The target is a 4'-phosphopantetheinyl transferase superfamily protein from a cyanobacterium, and the binder is a nanobody whose residues are numbered sequentially along the chain, as are the target's.

Target sequence: MLQFESKIAVKGIGIDITSIERISRLIERYDRQTLALLFAEKEINFCQLTSNPQQAYALCFAAKEAVAKALGTGLAEMDWNEIEVQIMPEKLTINLSGQATTQAEKRGIKNWLVTWFSWDNHVLVHVVAI

Starting nanobody sequence: QVQLVESGGRLVQTGGSLRLSCAASGDTSSIHTNGWFRQAPGKEREFVAAIYSIVERTYYADSVAGRFTISRDNAKNTVALQMNSLKPEDTAIYYCAASRGMRNVYSMEYWGQGTQVTVSS

Modelled complex:
Amino acid sequence: MLQFESKIAVKGIGIDITSIERISRLIERYDRQTLALLFAEKEINFCQLTSNPQQAYALCFAAKEAVAKALGTGLAEMDWNEIEVQIMPEKLTINLSGQATTQAEKRGIKNWLVTWFSWDNHVLVHVVAI
Amino acid sequence: QVQLVESGGRLVQTGGSLRLSCAASGDTSSIHTNGWFRQAPGKEREFVAAIYSIVERTYYADSVAGRFTISRDNAKNTVALQMNSLKPEDTAIYYCAASRGMRNVYSMEYWGQGTQVTVSS
């Protein structure tokens, strides 16, 4: 009998809880050009078109923090907008570019498993790098 | 352009504390990334600490985590490095650095001239 083993090597784990109100104040304080330092253009476009932009931005922010924690480097080694979050009805997808891609490749990371939850004034994002 | 001037480096004893300051002048309105680096004799410059003002986050090299604290005073346009529990291996020239936007620490645009910190046994 052949034993099938699916090898999934966890390369990192990150979690972040972010206040929606904190992010609301951030996005009200800064113009779009400054927000583009934190968020990719596709993120900004999507968040501004949703029915709850403040929550959408908070999810993107928390996901970037969680990814950075999973990489073990924090965001000191990459630009924040190099971690792009794609929000879908029941799924968050992580797309990397620039130095964020380089850091993930150095660790052999090929994909991201993302779990998220929101309540009241908070969002939680948990990522597993594989 | 942006000019950075460090101050506060001096000789201190092992276990002592020291506070470095970095004053920024010029067109500083777009500076959102600040950091401290150091270079010991015969070694390459290494990252010490960074502060990202827009997101209010700080990062530290493992060798200094828990002993050093980076802070920024927006009103005075200064960045400080509080160094506690100093060790002889902290002896180095300390440089402040800054960059426009939110840049990784390997892409710093502006650098000070450095201030010497010497920790005696």
């Amino acid at each position: 009998m052949l034993q099938f083993e699916s090898k999934i090597a966890v390369k990192g784990i990150g979690i972040d809880i972010t206040s929606i109100e904190r992010i609301s104040r951030l996005i009200e304080r800064y113009d779009r050009q400054t927000l583009a330092l934190l968020f990719a253009e596709k993120e900004i476009n999507f968040c501004q078109l949703t029915s709850n932009p403040q929550q959408a931005y908070a999810l993107c922010f928390a996901a970037k923090e969680a990814v950075a924690k999973a990489l073990g480097t924090g965001l000191a080694e990459m630009d924040w907008n190099e971690i792009e979050v794609q929000i879908m009805p029941e799924k968050l997808t992580i797309n990397l570019s620039g130095q964020a891609t380089t850091q993930a490749e150095k660790r052999g990371i090929k994909n991201w498993l993302v779990t998220w939850f929101s309540w009241d004034n908070h969002v939680l994002v948990h990522v597993v790098a594989i | 352009q942006v000019q950075l001037v460090e101050s506060g480096g001096r000789l201190v004893q092992t276990g002592g504390s020291l506070r470095l300051s970095c004053a920024a002048s010029g067109d500083t309105s777009s500076i959102h990334t600040n950091g401290w680096f150091r270079q010991a004799p015969g070694k390459e410059r290494e990252f010490v600490a960074a502060i990202y003002s827009i997101v209010e986050r700080t990062y530290y090299a493992d060798s200094v985590a828990g002993r050093f604290t980076i802070s920024r005073d927006n009103a005075k346009n200064t960045v400080a490095l509080q160094m506690n529990s100093l060790k002889p291996e902290d002896t180095a020239i300390y440089y402040c650095a800054a960059s426009r936007g939110m840049r990784n620490v390997y892409s710093m645009e502006y650098w000070g001239q450095g201030t010497q910190v010497t920790v005696s046994s």

Every structure and every outcome below was computed from a model's score for the interface; nothing was measured, so whether any of these nanobodies really binds is unknown. The starting nanobody served as the first parent sequence, and a variant took over that role only when it was predicted to be better.

The first variant carried one mutation in CDR3, N104S. In the parent sequence, N104 lay against the target's E77 and M78, and its backbone hydrogen-bonded to D79. The variant was superior by the score and became the new parent sequence. S104 kept all of these contacts, while the binder's Y52 now also reached W80 of the target and R103 packed against D79. Since the backbone bond never needed the asparagine side chain, a smaller polar residue probably fitted at least as well.

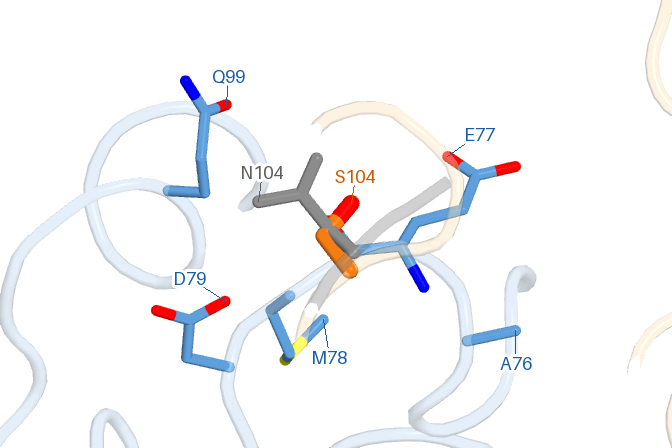
Close-up of N104S, with the old side chain in gray, the new one in orange and target residues A76, E77, M78, D79 and Q99 in blue. The close-ups each come from a single predicted structure, whose polar contacts are dashed; the text counts only contacts that most of the models share.

Next came two CDR2 mutations together, Y52M and V55M. Y52 rested on the target's A76 and W80. V55 sat against L38, F61 and W80, and its backbone hydrogen-bonded to R22. Predicted binding was far weaker, and the parent sequence stayed. The model could not place this variant with confidence, so there were no new contacts to interpret, and the loss could not be assigned to either methionine.

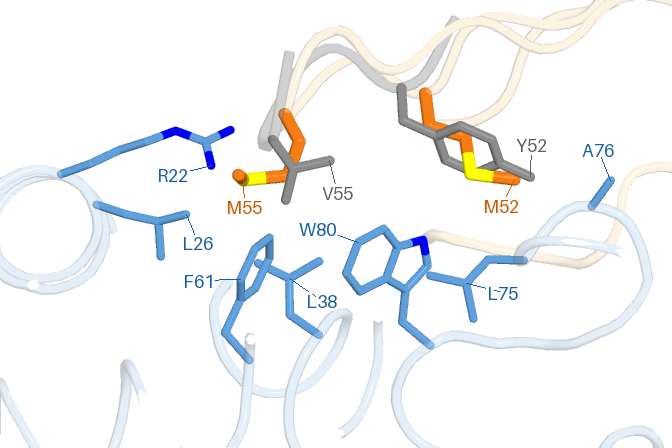
Close-up of Y52M and V55M, with target residues R22, L26, L38, F61, L75, A76 and W80.

The following variant combined I54P and Y59F in CDR2 with S104R in CDR3. I54 packed against Y30 and L38 of the target, Y59 against G74, A76 and W80, and S104 held the E77, M78 and D79 contacts described above. This variant fell far behind in the prediction, leaving the parent sequence unchanged. Again the model gave no reliable placement. Proline restricts a backbone and arginine is much bulkier than serine, so either might have disturbed its loop, but the three mutations were not separated.

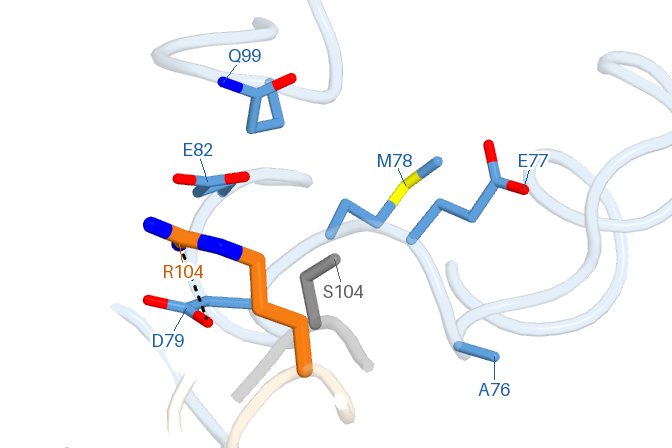
Close-up of S104R, with target residues A76, E77, M78, D79, E82 and Q99.

Another triple variant joined Y52R in CDR2 to V105L and Y106H in CDR3. Y52 still covered A76 and W80. V105 packed on A76 and paired with it backbone to backbone, and Y106 lay against E77. The variant was inferior by the score and was not carried forward. L105 and H106 kept their predecessors' contacts, whereas the R52 side chain hydrogen-bonded to the backbone of L75 and no longer covered A76 or W80. The salt bridge between the binder's R103 and the target's D79 also disappeared. Trading an aromatic surface for a charged chain may have contributed, though the mutations came as a set.

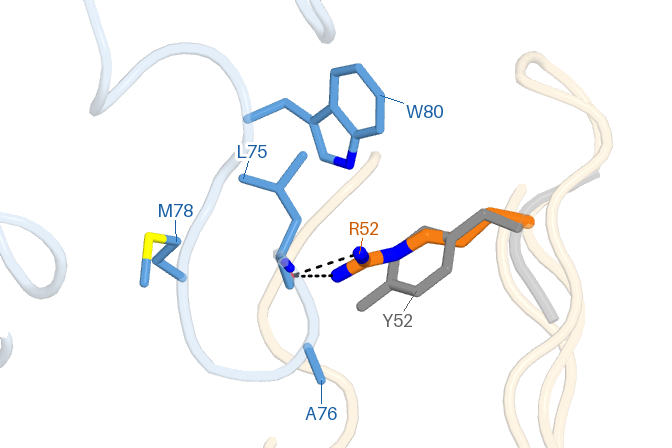
Close-up of Y52R, with target residues L75, A76, M78 and W80.

A single CDR3 mutation, M102E, was then tested. M102 packed among L37, L38 and W80 of the target and shared a backbone-to-backbone hydrogen bond with W80. The mutation was expected to reduce affinity, and the parent sequence was retained. E102 touched only L38, and Y52 lost its contact with W80; a new hydrogen bond from the S104 side chain to the backbone of A76 did not make up the difference. The likely reason is that a negatively charged side chain suits this greasy patch poorly.

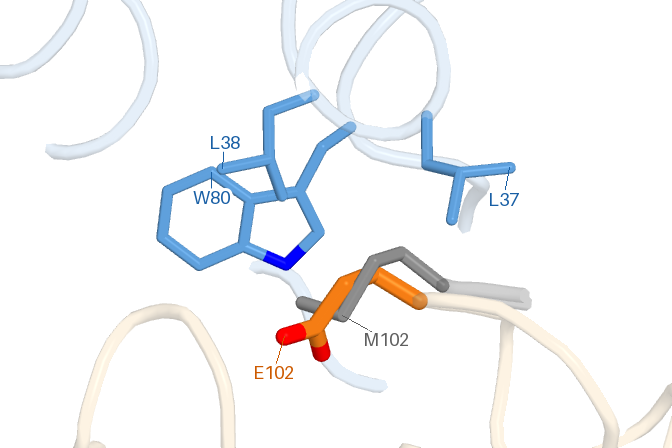
Close-up of M102E, with target residues L37, L38 and W80.

The next variant brought together Y52F, S104N and V105L. Y52 packed on A76 and W80, S104 on E77 and M78 with its backbone bonded to D79, and V105 on A76, with which it also paired through the backbone. Predicted binding was weaker, so the parent sequence held its place. F52 lost W80, N104 lost the backbone bond to D79, and R103 no longer packed on D79, while L105 matched valine's contacts. The result agreed with the earlier preference for serine over asparagine at 104, but this combination could not show how much each mutation mattered.

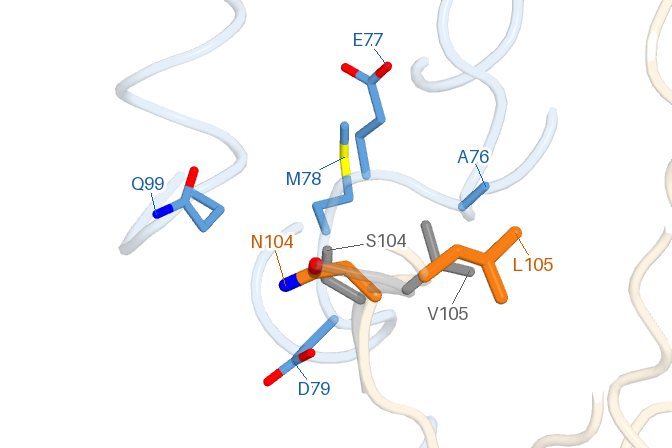
Close-up of S104N and V105L, with target residues A76, E77, M78, D79 and Q99.

At the CDR3 glycine, the mutation was G101V. G101 lay at the edge of the interface, making only slight contact with the target's L37. Predicted binding was reduced by a large margin, and the parent sequence remained. V101 did pack on L37, and I54 gained T34, but Y52 lost both A76 and W80. The added bulk of valine probably shifted the surrounding loops, costing more than its own new contact provided.

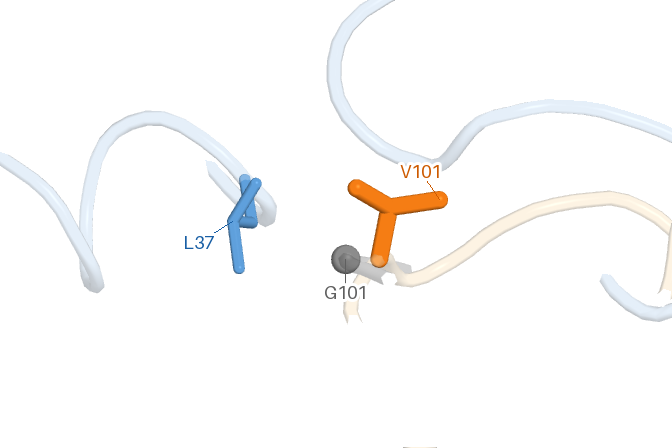
Close-up of G101V, with target residue L37.

Three mutations were then combined: H32Y in CDR1, with R57K and Y59F in CDR2. H32 made only marginal contact with L37. R57 formed a salt bridge with E65 and packed on W80, but sat close to the like-charged R22 of the target. Y59 covered G74, A76 and W80. The variant came out ahead in the prediction and became the parent sequence. Y32 now packed on T34 and L37, K57 kept the salt bridge and the W80 contact without the close approach to R22, and F59 added L75. Larger aromatic contact and less charge repulsion could both have helped, but their shares are unknown.

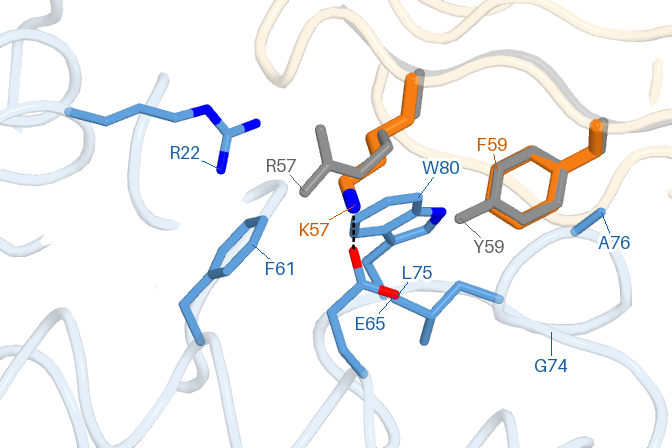
Close-up of R57K and Y59F, with target residues R22, F61, E65, G74, L75, A76 and W80.

V55T in CDR2 was next tried alongside R103I and S104I in CDR3. V55 still packed on L38, F61 and W80 and held R22 through its backbone. R103 packed on D79 and formed a salt bridge with it. S104 touched E77 and M78, with backbone bonds to M78 and D79. By the score this variant was far inferior, and it was dropped. No dependable pose emerged. Isoleucine cannot replace arginine's charge opposite D79, which may be part of the explanation, but the other two mutations could also have contributed.

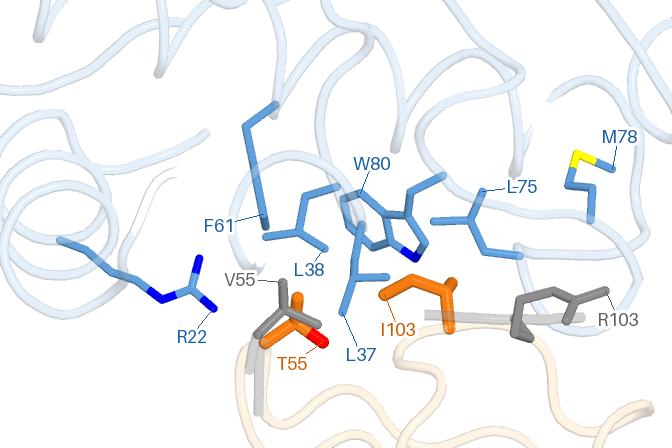
Close-up of V55T and R103I, with target residues R22, L37, L38, F61, L75, M78 and W80.

F59I tested the newly introduced phenylalanine on its own. F59 spread across G74, L75, A76 and W80 of the target. Predicted binding was essentially unchanged, and the parent sequence was kept. I59 touched only A76, and Y52 lost its A76 contact as well. The contacts therefore suggested a loss that the score did not show; perhaps a hydrophobic side chain is enough here, whether or not it is aromatic.

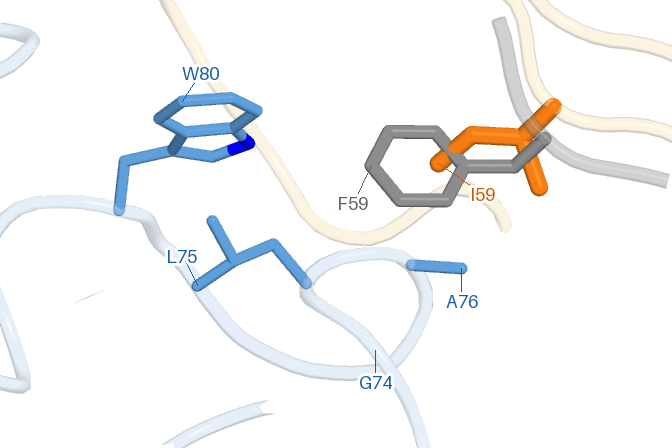
Close-up of F59I, with target residues G74, L75, A76 and W80.

Position 55 was revisited with V55Y, paired with R103K. V55 offered a small hydrophobic surface to L38, F61 and W80 plus its backbone bond to R22, while R103 bridged to D79. The pair was expected to enhance affinity and was carried forward as the parent sequence. Y55 reached R22, I23, L26, F61 and W80, and its side chain hydrogen-bonded to R22; K103 preserved the salt bridge. F59 lost W80. The broader contact of tyrosine is the likelier source of the gain, since K103 only reproduced what arginine had done, but the two were not tested apart.

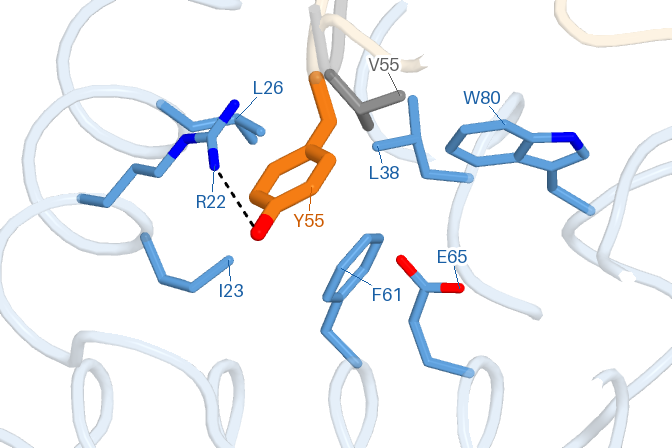
Close-up of V55Y, with target residues R22, I23, L26, L38, F61, E65 and W80.

The next variant carried Y55D and K57E in CDR2 and Y106Q in CDR3. Y55 made the wide contact just described, K57 paired with E65 and packed on W80, and Y106 rested on E77. Predicted binding was far weaker, and the parent sequence stood. D55 kept F61 and W80 but lost I23 and L26, and both new acids lay close to the target's E65, where the salt bridge had been. Q106 still packed on E77 and gained a hydrogen bond to it. Repulsion between like charges probably accounts for much of the loss.

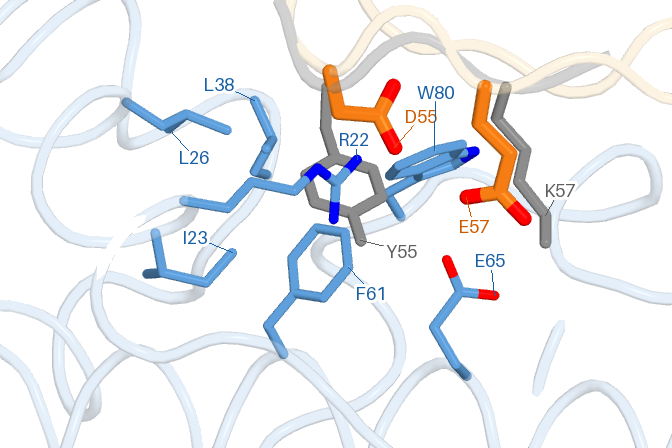
Close-up of Y55D and K57E, with target residues R22, I23, L26, L38, F61, E65 and W80.

E56H came next, in the same loop. E56 contacted the target through a backbone hydrogen bond to R22. The score barely moved, so the parent sequence was not replaced. H56 made the same backbone bond, which fits a position where the side chain contributes little.

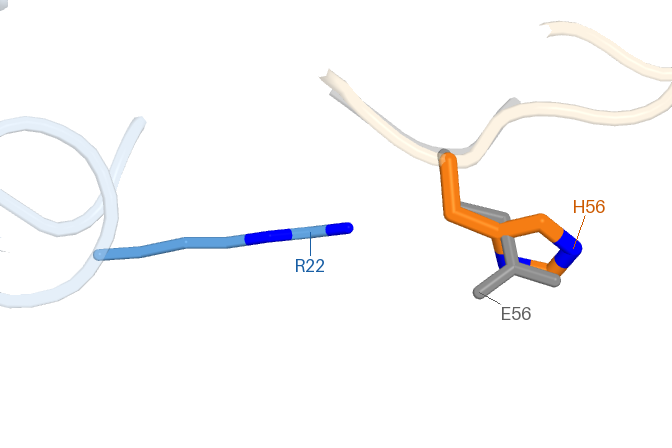
Close-up of E56H, with target residue R22.

M102Y placed an aromatic residue where M102 had packed on L37, L38 and W80 and paired with W80 through the backbone. This variant ranked far behind in the prediction, and the parent sequence was kept. Y102 retained L38, W80 and the backbone pairing but lost L37. Nearby, Y52 lost A76, K103 no longer packed on D79, and S104 lost its backbone bond to M78. Tyrosine's rigid ring was probably harder to accommodate than methionine's flexible chain.

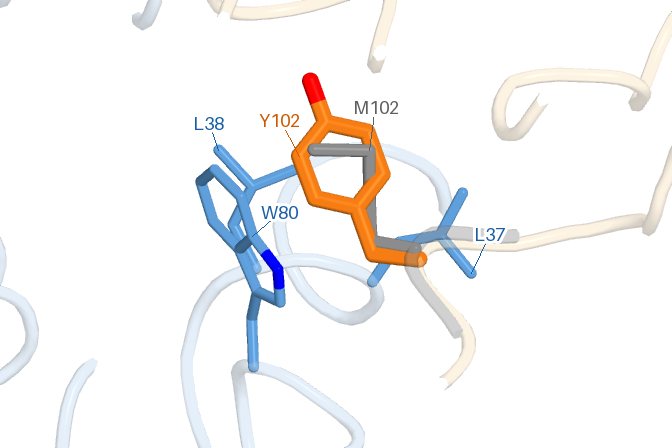
Close-up of M102Y, with target residues L37, L38 and W80.

Y52F, seen earlier in a combination, was now tested alone. Y52 packed on A76 and W80. Predicted binding was greatly reduced, and the parent sequence remained. F52 kept both contacts, and the only recorded loss was the S104 backbone bond to M78. The mutation removes just a hydroxyl group, so that group seems to matter, but the contacts do not show how.

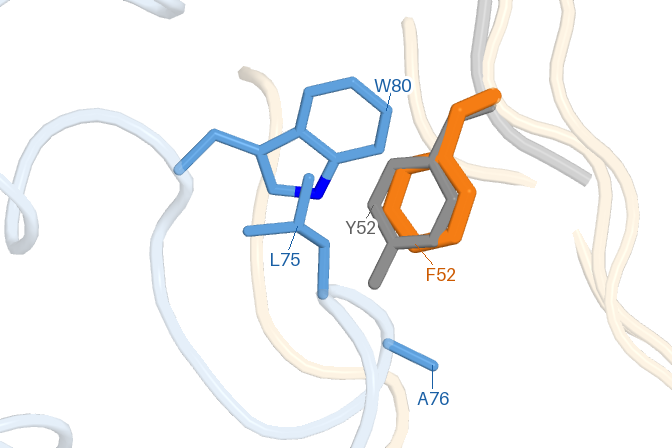
Close-up of Y52F, with target residues L75, A76 and W80.

The last variant united Y55E, K57S and G101S. Y55 held R22 and its hydrophobic neighbors, K57 bridged to E65, and G101 barely met L37. It was far inferior by the score, and the parent sequence was left as it was. The model found no trustworthy placement. Losing the tyrosine's surface and the lysine's charge would be expected to hurt, but the share due to each mutation is unresolved.

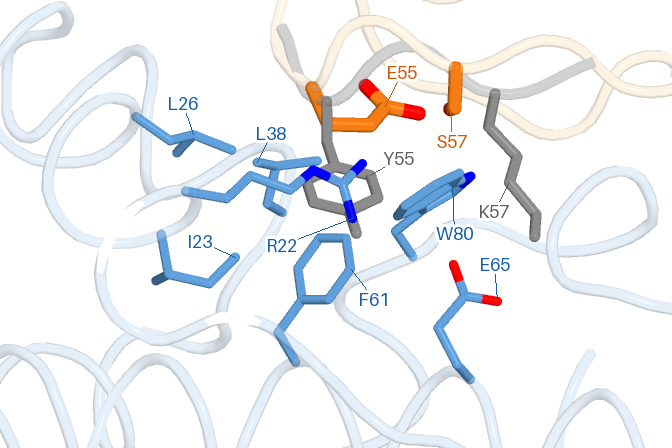
Close-up of Y55E and K57S, with target residues R22, I23, L26, L38, F61, E65 and W80.

The best design overall was therefore the variant that introduced V55Y and R103K. Relative to the start it carried H32Y, V55Y, R57K, Y59F, R103K and N104S, and its predicted binding was far stronger, though the model was only moderately confident in the interface.

Final nanobody sequence: QVQLVESGGRLVQTGGSLRLSCAASGDTSSIYTNGWFRQAPGKEREFVAAIYSIYEKTFYADSVAGRFTISRDNAKNTVALQMNSLKPEDTAIYYCAASRGMKSVYSMEYWGQGTQVTVSS

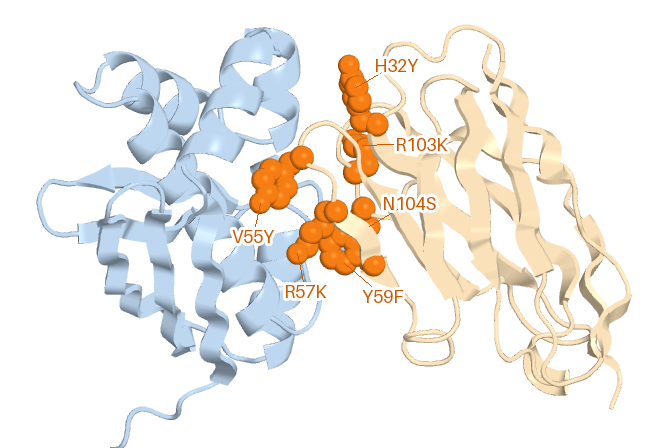
The whole final complex, with the target in pale blue, the binder in pale orange and the side chains that differ from the start as orange spheres.

For this target, the predictions favor a nanobody that covers a hydrophobic surface and matches the charges at its rim. Position 55 carries much of the interface: tyrosine, spanning R22, I23, L26, F61 and W80, looks best, while variants with methionine, threonine or an acid there all did poorly, always alongside other mutations. Position 52 should stay tyrosine, since even phenylalanine alone was costly. Position 102 wants methionine against L37, L38 and W80, not a charge or a bulky ring. Position 59 accepts phenylalanine or isoleucine.

Positive charge appears useful at 57, facing E65, and at 103, facing D79; lysine served at both, and acids near E65 are best avoided. Serine is favored at 104, where the backbone does much of the work. Glycine should be kept at 101, because valine alone was harmful. Position 56 is tolerant, at least of histidine. Tyrosine at 32 arrived in a successful combination and leucine at 105 only in weaker ones, so advice on both remains tentative.